Student: The target is an OST-HTH/LOTUS domain-containing protein from an unclassified Pseudomonas, possibly just one domain of it: MCCCLREAETKLAEGGWTRLEASIRWIGGTYPEQTPKRYGCSSWRHVLHESRQFEIRKFQADNERTAVWYRSKVS

The starting binder is a nanobody: DVQLVESGGGLVHPGGSLRLSCAASGRTFSTDTMGWFRQAPGKDREFVAAIITYDGETYYADSVQGRFTISRDNDKNSVYLQMNSLKPEDTAVYYCAAGSADLLGESVGDYDYWGRGTQVTVSS

The predicted pose of the binder on its target:
Amino acid sequence: MCCCLREAETKLAEGGWTRLEASIRWIGGTYPEQTPKRYGCSSWRHVLHESRQFEIRKFQADNERTAVWYRSKVS
Amino acid sequence: DVQLVESGGGLVHPGGSLRLSCAASGRTFSTDTMGWFRQAPGKDREFVAAIITYDGETYYADSVQGRFTISRDNDKNSVYLQMNSLKPEDTAVYYCAAGSADLLGESVGDYDYWGRGTQVTVSS
Repeated sequence: MCCCLREAETKLAEGGWTRLEASIRWIGGTYPEQTPKRYGCSSWRHVLHESRQFEIRKFQADNERTAVWYRSKVS
Repeated sequence: DVQLVESGGGLVHPGGSLRLSCAASGRTFSTDTMGWFRQAPGKDREFVAAIITYDGETYYADSVQGRFTISRDNDKNSVYLQMNSLKPEDTAVYYCAAGSADLLGESVGDYDYWGRGTQVTVSS
């Protein structure tokens, strides 16, 4: 279900966390046919939540604006 | 389609409190985010608060953080905005909105459905 979000995580993680906005851009450029609707969801954040395989946080890194971050859960 | 009806606006003195309600009806399952925006005369519509319906995560504009609380009644498809420590600069028409947001839900463009608005006036 979440291959592309996990692949984006492996390429884009910063200190163990990945910016969701960056992953959405990367997926859109790399796999333009992959959309939240194909997973029965209304947004990529919804896909992360429904997969039950990721943690989602909001926080500000350095002098950047608050962003949505995700990472794979540890089994 | 989703229909949104705001209520709870009114006149209140500075330092007072007010609770806004927004009842959603229709095909609400197509949306995952509900939010409040406000528009003062002569200004652009500005983000106030958002709540993600499936996990309850909330986001606030810096100007209202700590004073306003957004909440949701899962059973009634309703959201609320508890506004405490009100200031004259909070005076505006408050709009309820519903849509689908990948990120924080802070942009007007994240929302497909809008209510007609309810007036909040904070004055001596």

Which site are we looking at?

Tutor: The target's helical residues Leu20, Glu21, Ile24, Trp44, Arg45, His46 and His49, with Lys58, Ala67 and Val68 in strands and Ser42, Ser43 and Thr66 in loops. Nothing here is measured: structures and binding effects all come from computation. Numbering runs sequentially along each chain, without an antibody scheme. Mutations are always in the nanobody and are made on the best design so far, the reference. Initially that is the starting sequence, which has no reliable placement on the target.

Student: How does a design with Asp32 to Glu, Tyr59 to Glu and Leu103 to Tyr, one in each CDR, rank against it?

Tutor: The reference is predicted to bind more strongly. Neither docks convincingly, so contacts cannot explain the difference.

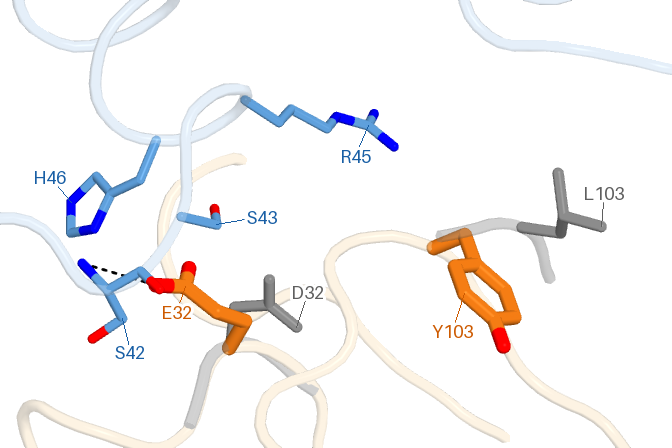
Leu103 to Tyr and Asp32 to Glu near target Ser42, Ser43, Arg45 and His46, with the old binder overlaid on the new pose, old side chains gray, new ones orange and target residues blue. The close-ups each come from a single predicted structure, whose polar contacts are dashed; only those that persist from model to model count as bonds in the text.

Student: Would you keep Asp32 to Asn, Tyr59 to Arg and Ser100 to Asp?

Tutor: Drop them; predicted binding suffers. Charge shifts in all three CDRs, and the placement stays uncertain.

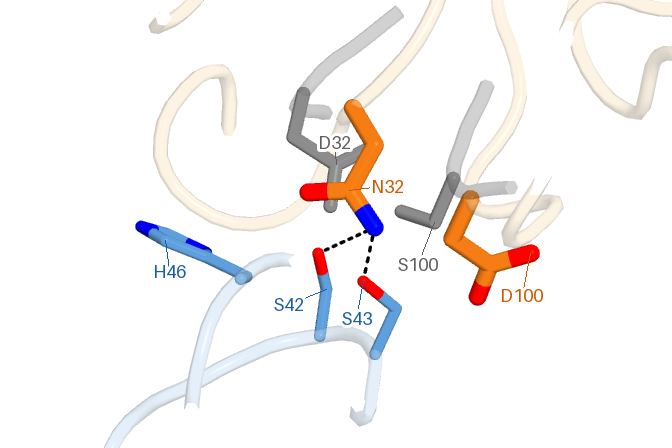
Asp32 to Asn and Ser100 to Asp, with target Ser42, Ser43 and His46.

Student: Would Ser30 to Lys, Ser100 to Glu and Leu104 to Phe hurt the grip?

Tutor: Yes, they are expected to weaken it. No dependable pose emerges, and no single mutation can be blamed.

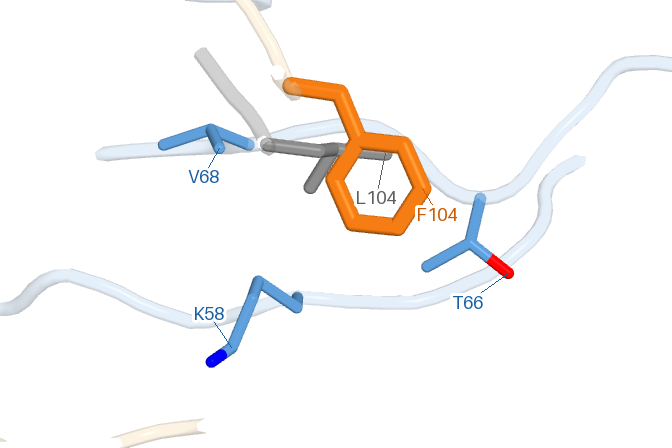
Leu104 to Phe, with target Lys58, Thr66 and Val68.

Student: Does Tyr54 to Arg, in CDR2, strengthen the hold?

Tutor: No, modelled binding gets weaker. Positive charge may be unwelcome at a site containing Arg45 and Lys58, but without a settled pose that is a guess.

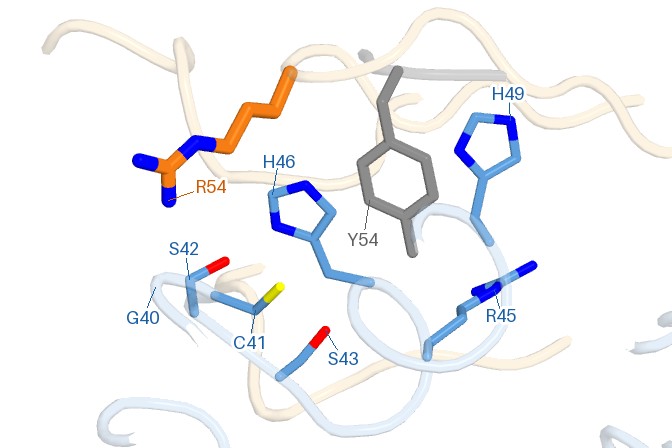
Tyr54 to Arg, with target residues including Ser42, Arg45, His46 and His49.

Student: Is Ser30 to Lys alone, in CDR1, the better binder?

Tutor: Yes, predicted better, and it becomes the reference. A credible pose appears, though the lysine only grazes target Ser42, too little to explain the gain. Its earlier companions, at 100 and 104, apparently cancelled the benefit.

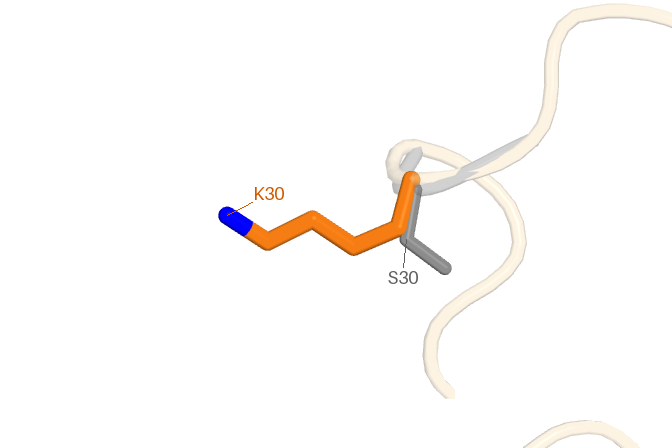
Ser30 to Lys, with no target residue near enough to draw.

Student: Which binds more strongly, the new reference or Leu104 to Glu, in CDR3?

Tutor: The reference, by prediction. Leu104 rests against target Lys58, Thr66 and Val68, and with glutamate the pose becomes uncertain. Despite the nearby lysine, this partly nonpolar surface may accommodate a charge poorly.

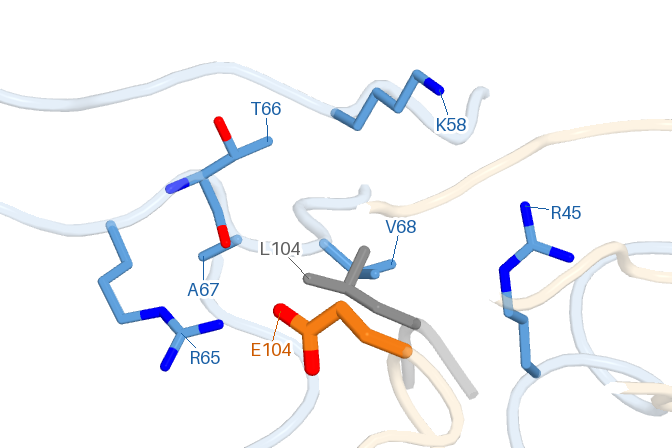
Leu104 to Glu, with target residues including Lys58, Thr66 and Val68.

Student: Keep or drop Ile52 to Pro, Leu104 to Lys and Glu106 to His?

Tutor: Drop them; predicted binding falls sharply, and no firm pose remains. In the reference, Ile52 of CDR2 leans on target Arg45, Glu106 of CDR3 forms a salt bridge with target Arg65, and Leu104 supplies packing. Any of these changes could be responsible.

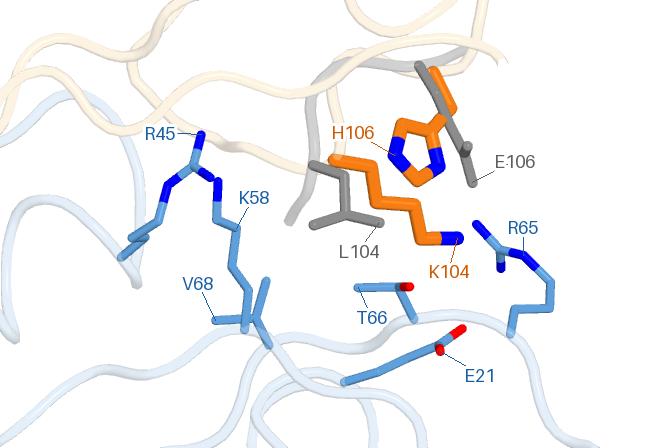
Leu104 to Lys and Glu106 to His, overlaid on the earlier pose, with target residues including Lys58, Arg65 and Val68.

Student: Would Leu104 to Thr with Glu106 to Tyr hurt?

Tutor: Yes, binding is expected to weaken. The pair shrinks the side chain against target Val68 and removes the charge facing Arg65, and the docking turns unreliable.

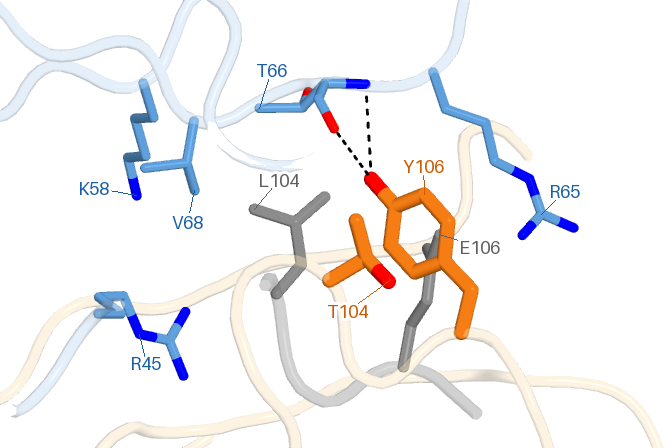
Leu104 to Thr and Glu106 to Tyr, with target residues including Arg65, Thr66 and Val68.

Student: Does Glu106 to Tyr by itself strengthen binding?

Tutor: No, computed binding gets weaker, again without a clear pose. Tyrosine cannot form the salt bridge to target Arg65, which this reference may depend on.

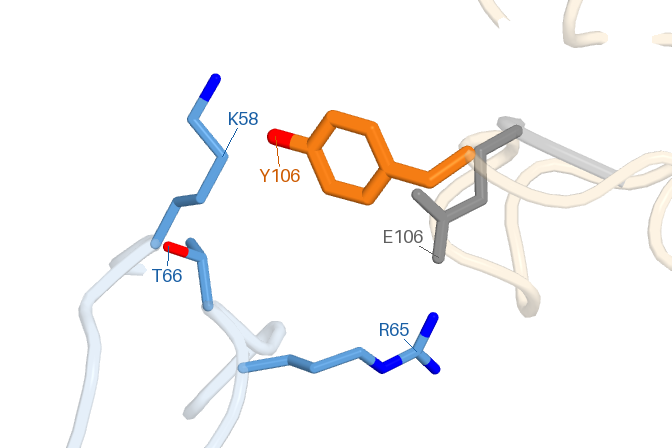
Glu106 to Tyr, with target Lys58, Arg65 and Thr66.

Student: Is Ile52 to Tyr with Leu104 to Thr a better binder?

Tutor: Yes, predicted better, so both carry forward. Tyr52 lies against target Arg45 as isoleucine did, while Thr104 only brushes Thr66 and Val68. Binder Asp32 loses its hydrogen bond to target Ser42, and binder Leu103 leaves Val68. An aromatic ring may suit arginine's flat, charged group, but neither mutation is isolated.

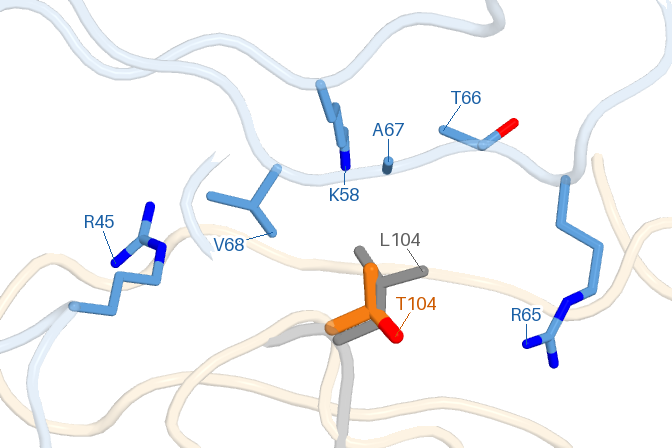
Leu104 to Thr, with target residues including Lys58, Thr66 and Val68.

Student: How do Tyr52 to Ser, Tyr59 to Val and Leu103 to Phe rank together?

Tutor: The reference is predicted to be far stronger. There, Tyr52 meets target Arg45, Tyr59 meets Lys58 and Thr66, and Leu103 meets Leu20 and Glu21. Removing two rings and enlarging the leucine plausibly spoils that fit, and no trustworthy pose survives.

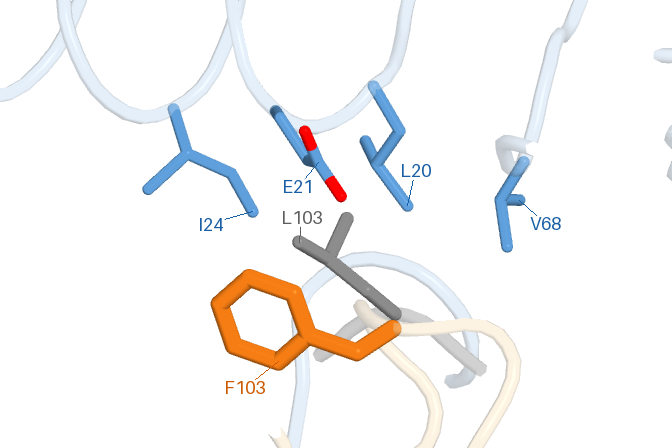
Leu103 to Phe, with target Leu20, Glu21, Ile24 and Val68.

Student: Would you keep Glu106 to Tyr on the present reference?

Tutor: Drop it; modelled binding suffers badly. Tyrosine packs against target Arg65 and hydrogen bonds to Thr66, including its backbone, while binder Asp62 gains a hydrogen bond to target Gln60. Here those additions apparently cannot replace the salt bridge.

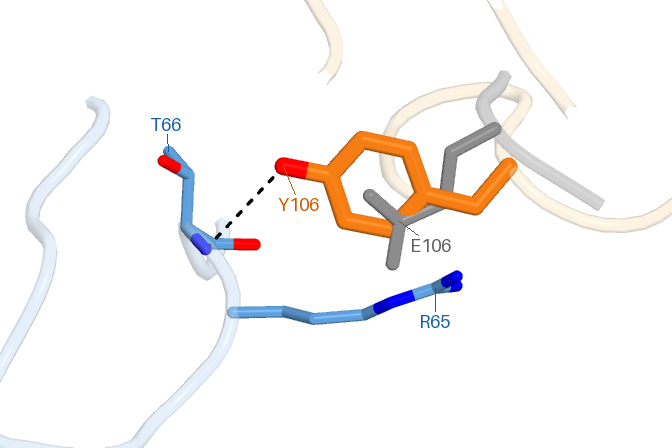
Glu106 to Tyr, with target Arg65 and Thr66.

Student: Would Asp102 to Ser, in CDR3, loosen the grip?

Tutor: Yes, greatly, according to the prediction. Serine keeps the hydrogen bond to target Trp44's backbone but loses aspartate's packing against Ile24, Ser43 and Trp44. Binder Asp32 regains Ser42 and binder Glu57 reaches Arg45, without compensating. Aspartate probably fills the spot better, and its charge may suit the exposed backbone NH groups where a helix begins.

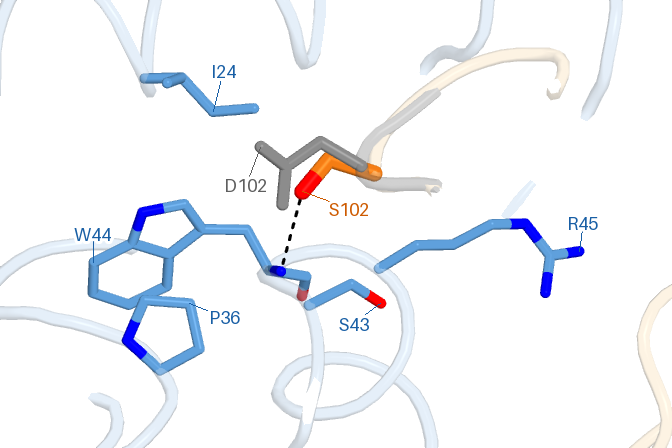
Asp102 to Ser, with target residues including Ile24, Ser43 and Trp44.

Student: Does Asp55 to Ser, in CDR2, tighten the hold?

Tutor: No, predicted binding gets much weaker. Asp55 forms a salt bridge with target Arg45 and rests on His49. With serine the placement is doubtful, suggesting that this reference relies on the charge pair.

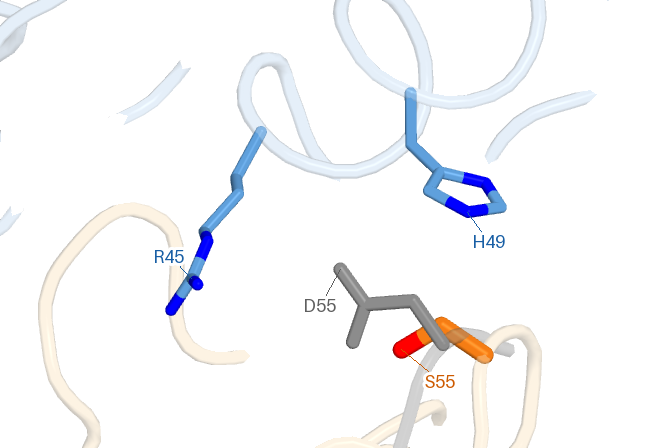
Asp55 to Ser, with target Arg45 and His49.

Student: Is Asp55 to Ser combined with Leu103 to Tyr better than the reference?

Tutor: No, predicted far worse, with no stable placement. The bridge to target Arg45 goes, and a ring replaces the leucine beside Leu20 and Glu21. Since Ser55 alone is so costly, this says little about Tyr103.

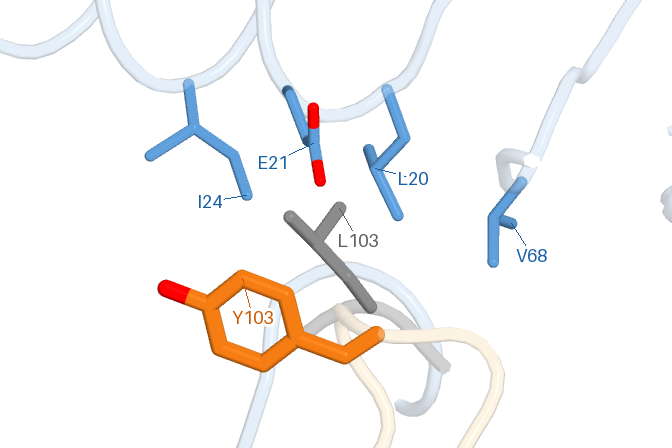
Leu103 to Tyr, with target Leu20, Glu21, Ile24 and Val68.

Student: Rank Tyr59 to Leu with Ser100 to Pro against the reference.

Tutor: The reference leads by a wide predicted margin, and the new design docks ambiguously. Tyr59 covered target Lys58 and Thr66, and Ser100 sat against Ser42. Losing the ring or constraining CDR3 with proline could each matter.

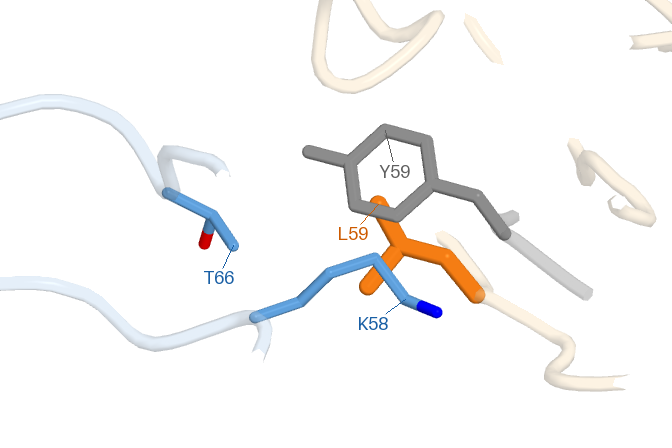
Tyr59 to Leu, with target Lys58 and Thr66.

Student: Keep or drop Phe29 to Asp, in CDR1, with Asp55 to Ser?

Tutor: Drop them; expected binding falls steeply and the pose is unresolved. Phe29 has no lasting target contact, and replacing it does not offset losing the bridge to target Arg45.

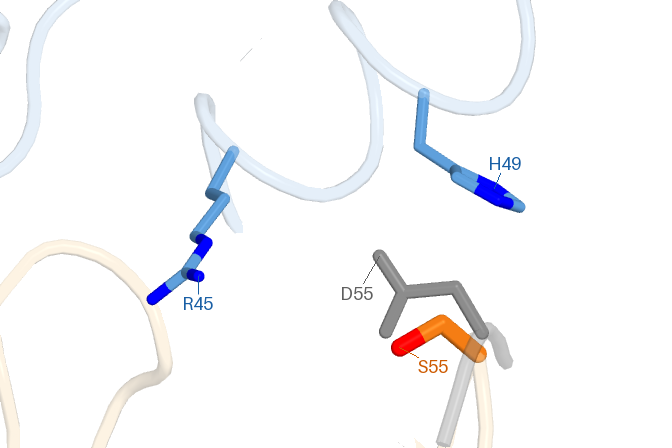
Asp55 to Ser, with target Arg45 and His49.

Student: Would Ser100 to Leu with Leu103 to Thr hurt?

Tutor: Yes, the prediction is much weaker. Leu100 only skims target Ser42 and Ser43, and Thr103 trades packing on Leu20 and Glu21 for glancing contact with Arg45 and Val68. Hydrogen bonds appear from binder Asp32, Tyr54 and Asp102, but binder Tyr54, Thr58 and Tyr59 lose contacts with target His46, Lys58 and Thr66 respectively. The interface seems to shift into a poorer fit.

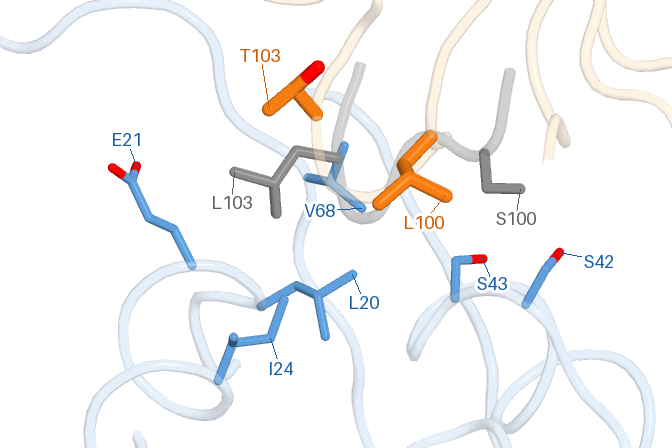
Leu103 to Thr and Ser100 to Leu, with target residues including Leu20, Glu21, Ser42 and Ser43.

Student: Do Phe29 to Asp, Asp55 to Ser and Glu106 to Tyr together strengthen binding?

Tutor: Yes, modelled binding strengthens, and all three are kept, although both salt bridges go. Asp29 just reaches target Ser42, Ser55 rests on His49, and Tyr106 lies against Lys58 and Thr66. Binder Tyr52 gains hydrogen bonds to target Arg45 and Lys58, and binder Ala101 packs against Arg45. Binder Tyr54 loses its packing on Arg45 and its bond to His46's backbone, and binder Thr58 loses its backbone bond to Lys58. Ser55 and Tyr106 each lowered predicted binding alone, so the combination seems to permit a different arrangement.

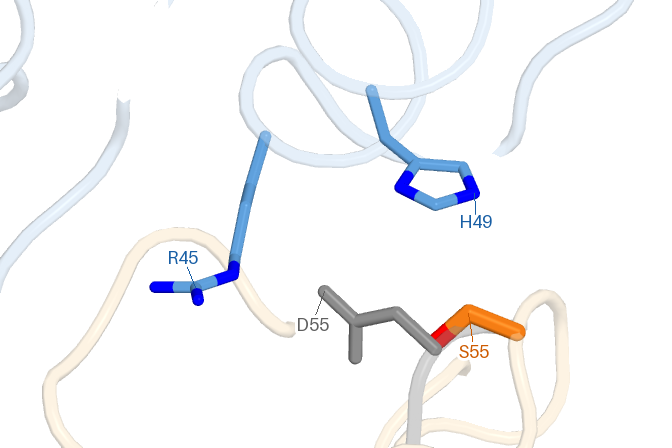
Asp55 to Ser, with target Arg45 and His49.

Student: Which design is best overall?

Tutor: That last one, predicted to bind far better than the start, with moderate confidence in its interface. It carries Phe29 to Asp, Ser30 to Lys, Ile52 to Tyr, Asp55 to Ser, Leu104 to Thr and Glu106 to Tyr: DVQLVESGGGLVHPGGSLRLSCAASGRTDKTDTMGWFRQAPGKDREFVAAIYTYSGETYYADSVQGRFTISRDNDKNSVYLQMNSLKPEDTAVYYCAAGSADLTGYSVGDYDYWGRGTQVTVSS

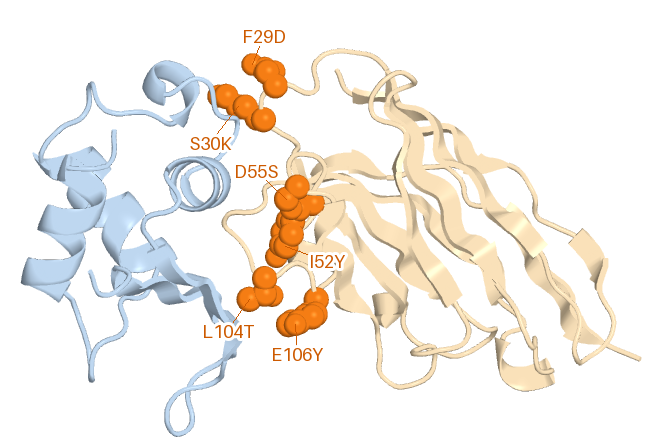
The whole final complex, with the target pale blue, the binder pale orange and side chains that differ from the start as orange spheres.

Student: So what does this target want?

Tutor: The predictions favor tyrosines around its positive residues: binder Tyr52 bonding to Arg45 and Lys58, Tyr54 bonding to Arg45 and lying on His46 and His49, and Tyr106 covering Lys58 and Thr66. They favor aspartate at 102, tucked against target Leu20, Ile24, Ser43 and Trp44 and bonded to the backbone of Trp44 and Arg45. Binder Leu103 packs on target Glu21, neutral Thr104 meets Thr66, Ala67 and, through its backbone, Lys58, and Asp32 engages Ser42 and Ser43. Lys30 helps for reasons the contacts leave unclear.

They disfavor shrinking Asp102, arginine at 54 and charge at 104. Replacing Tyr59, Ser100 or Leu103 also accompanies weaker predicted binding, though always alongside other mutations. Finally, avoid removing the acid at 55 or 106 alone: Ser55 and Tyr106 are favored only together, in the design that also has Asp29.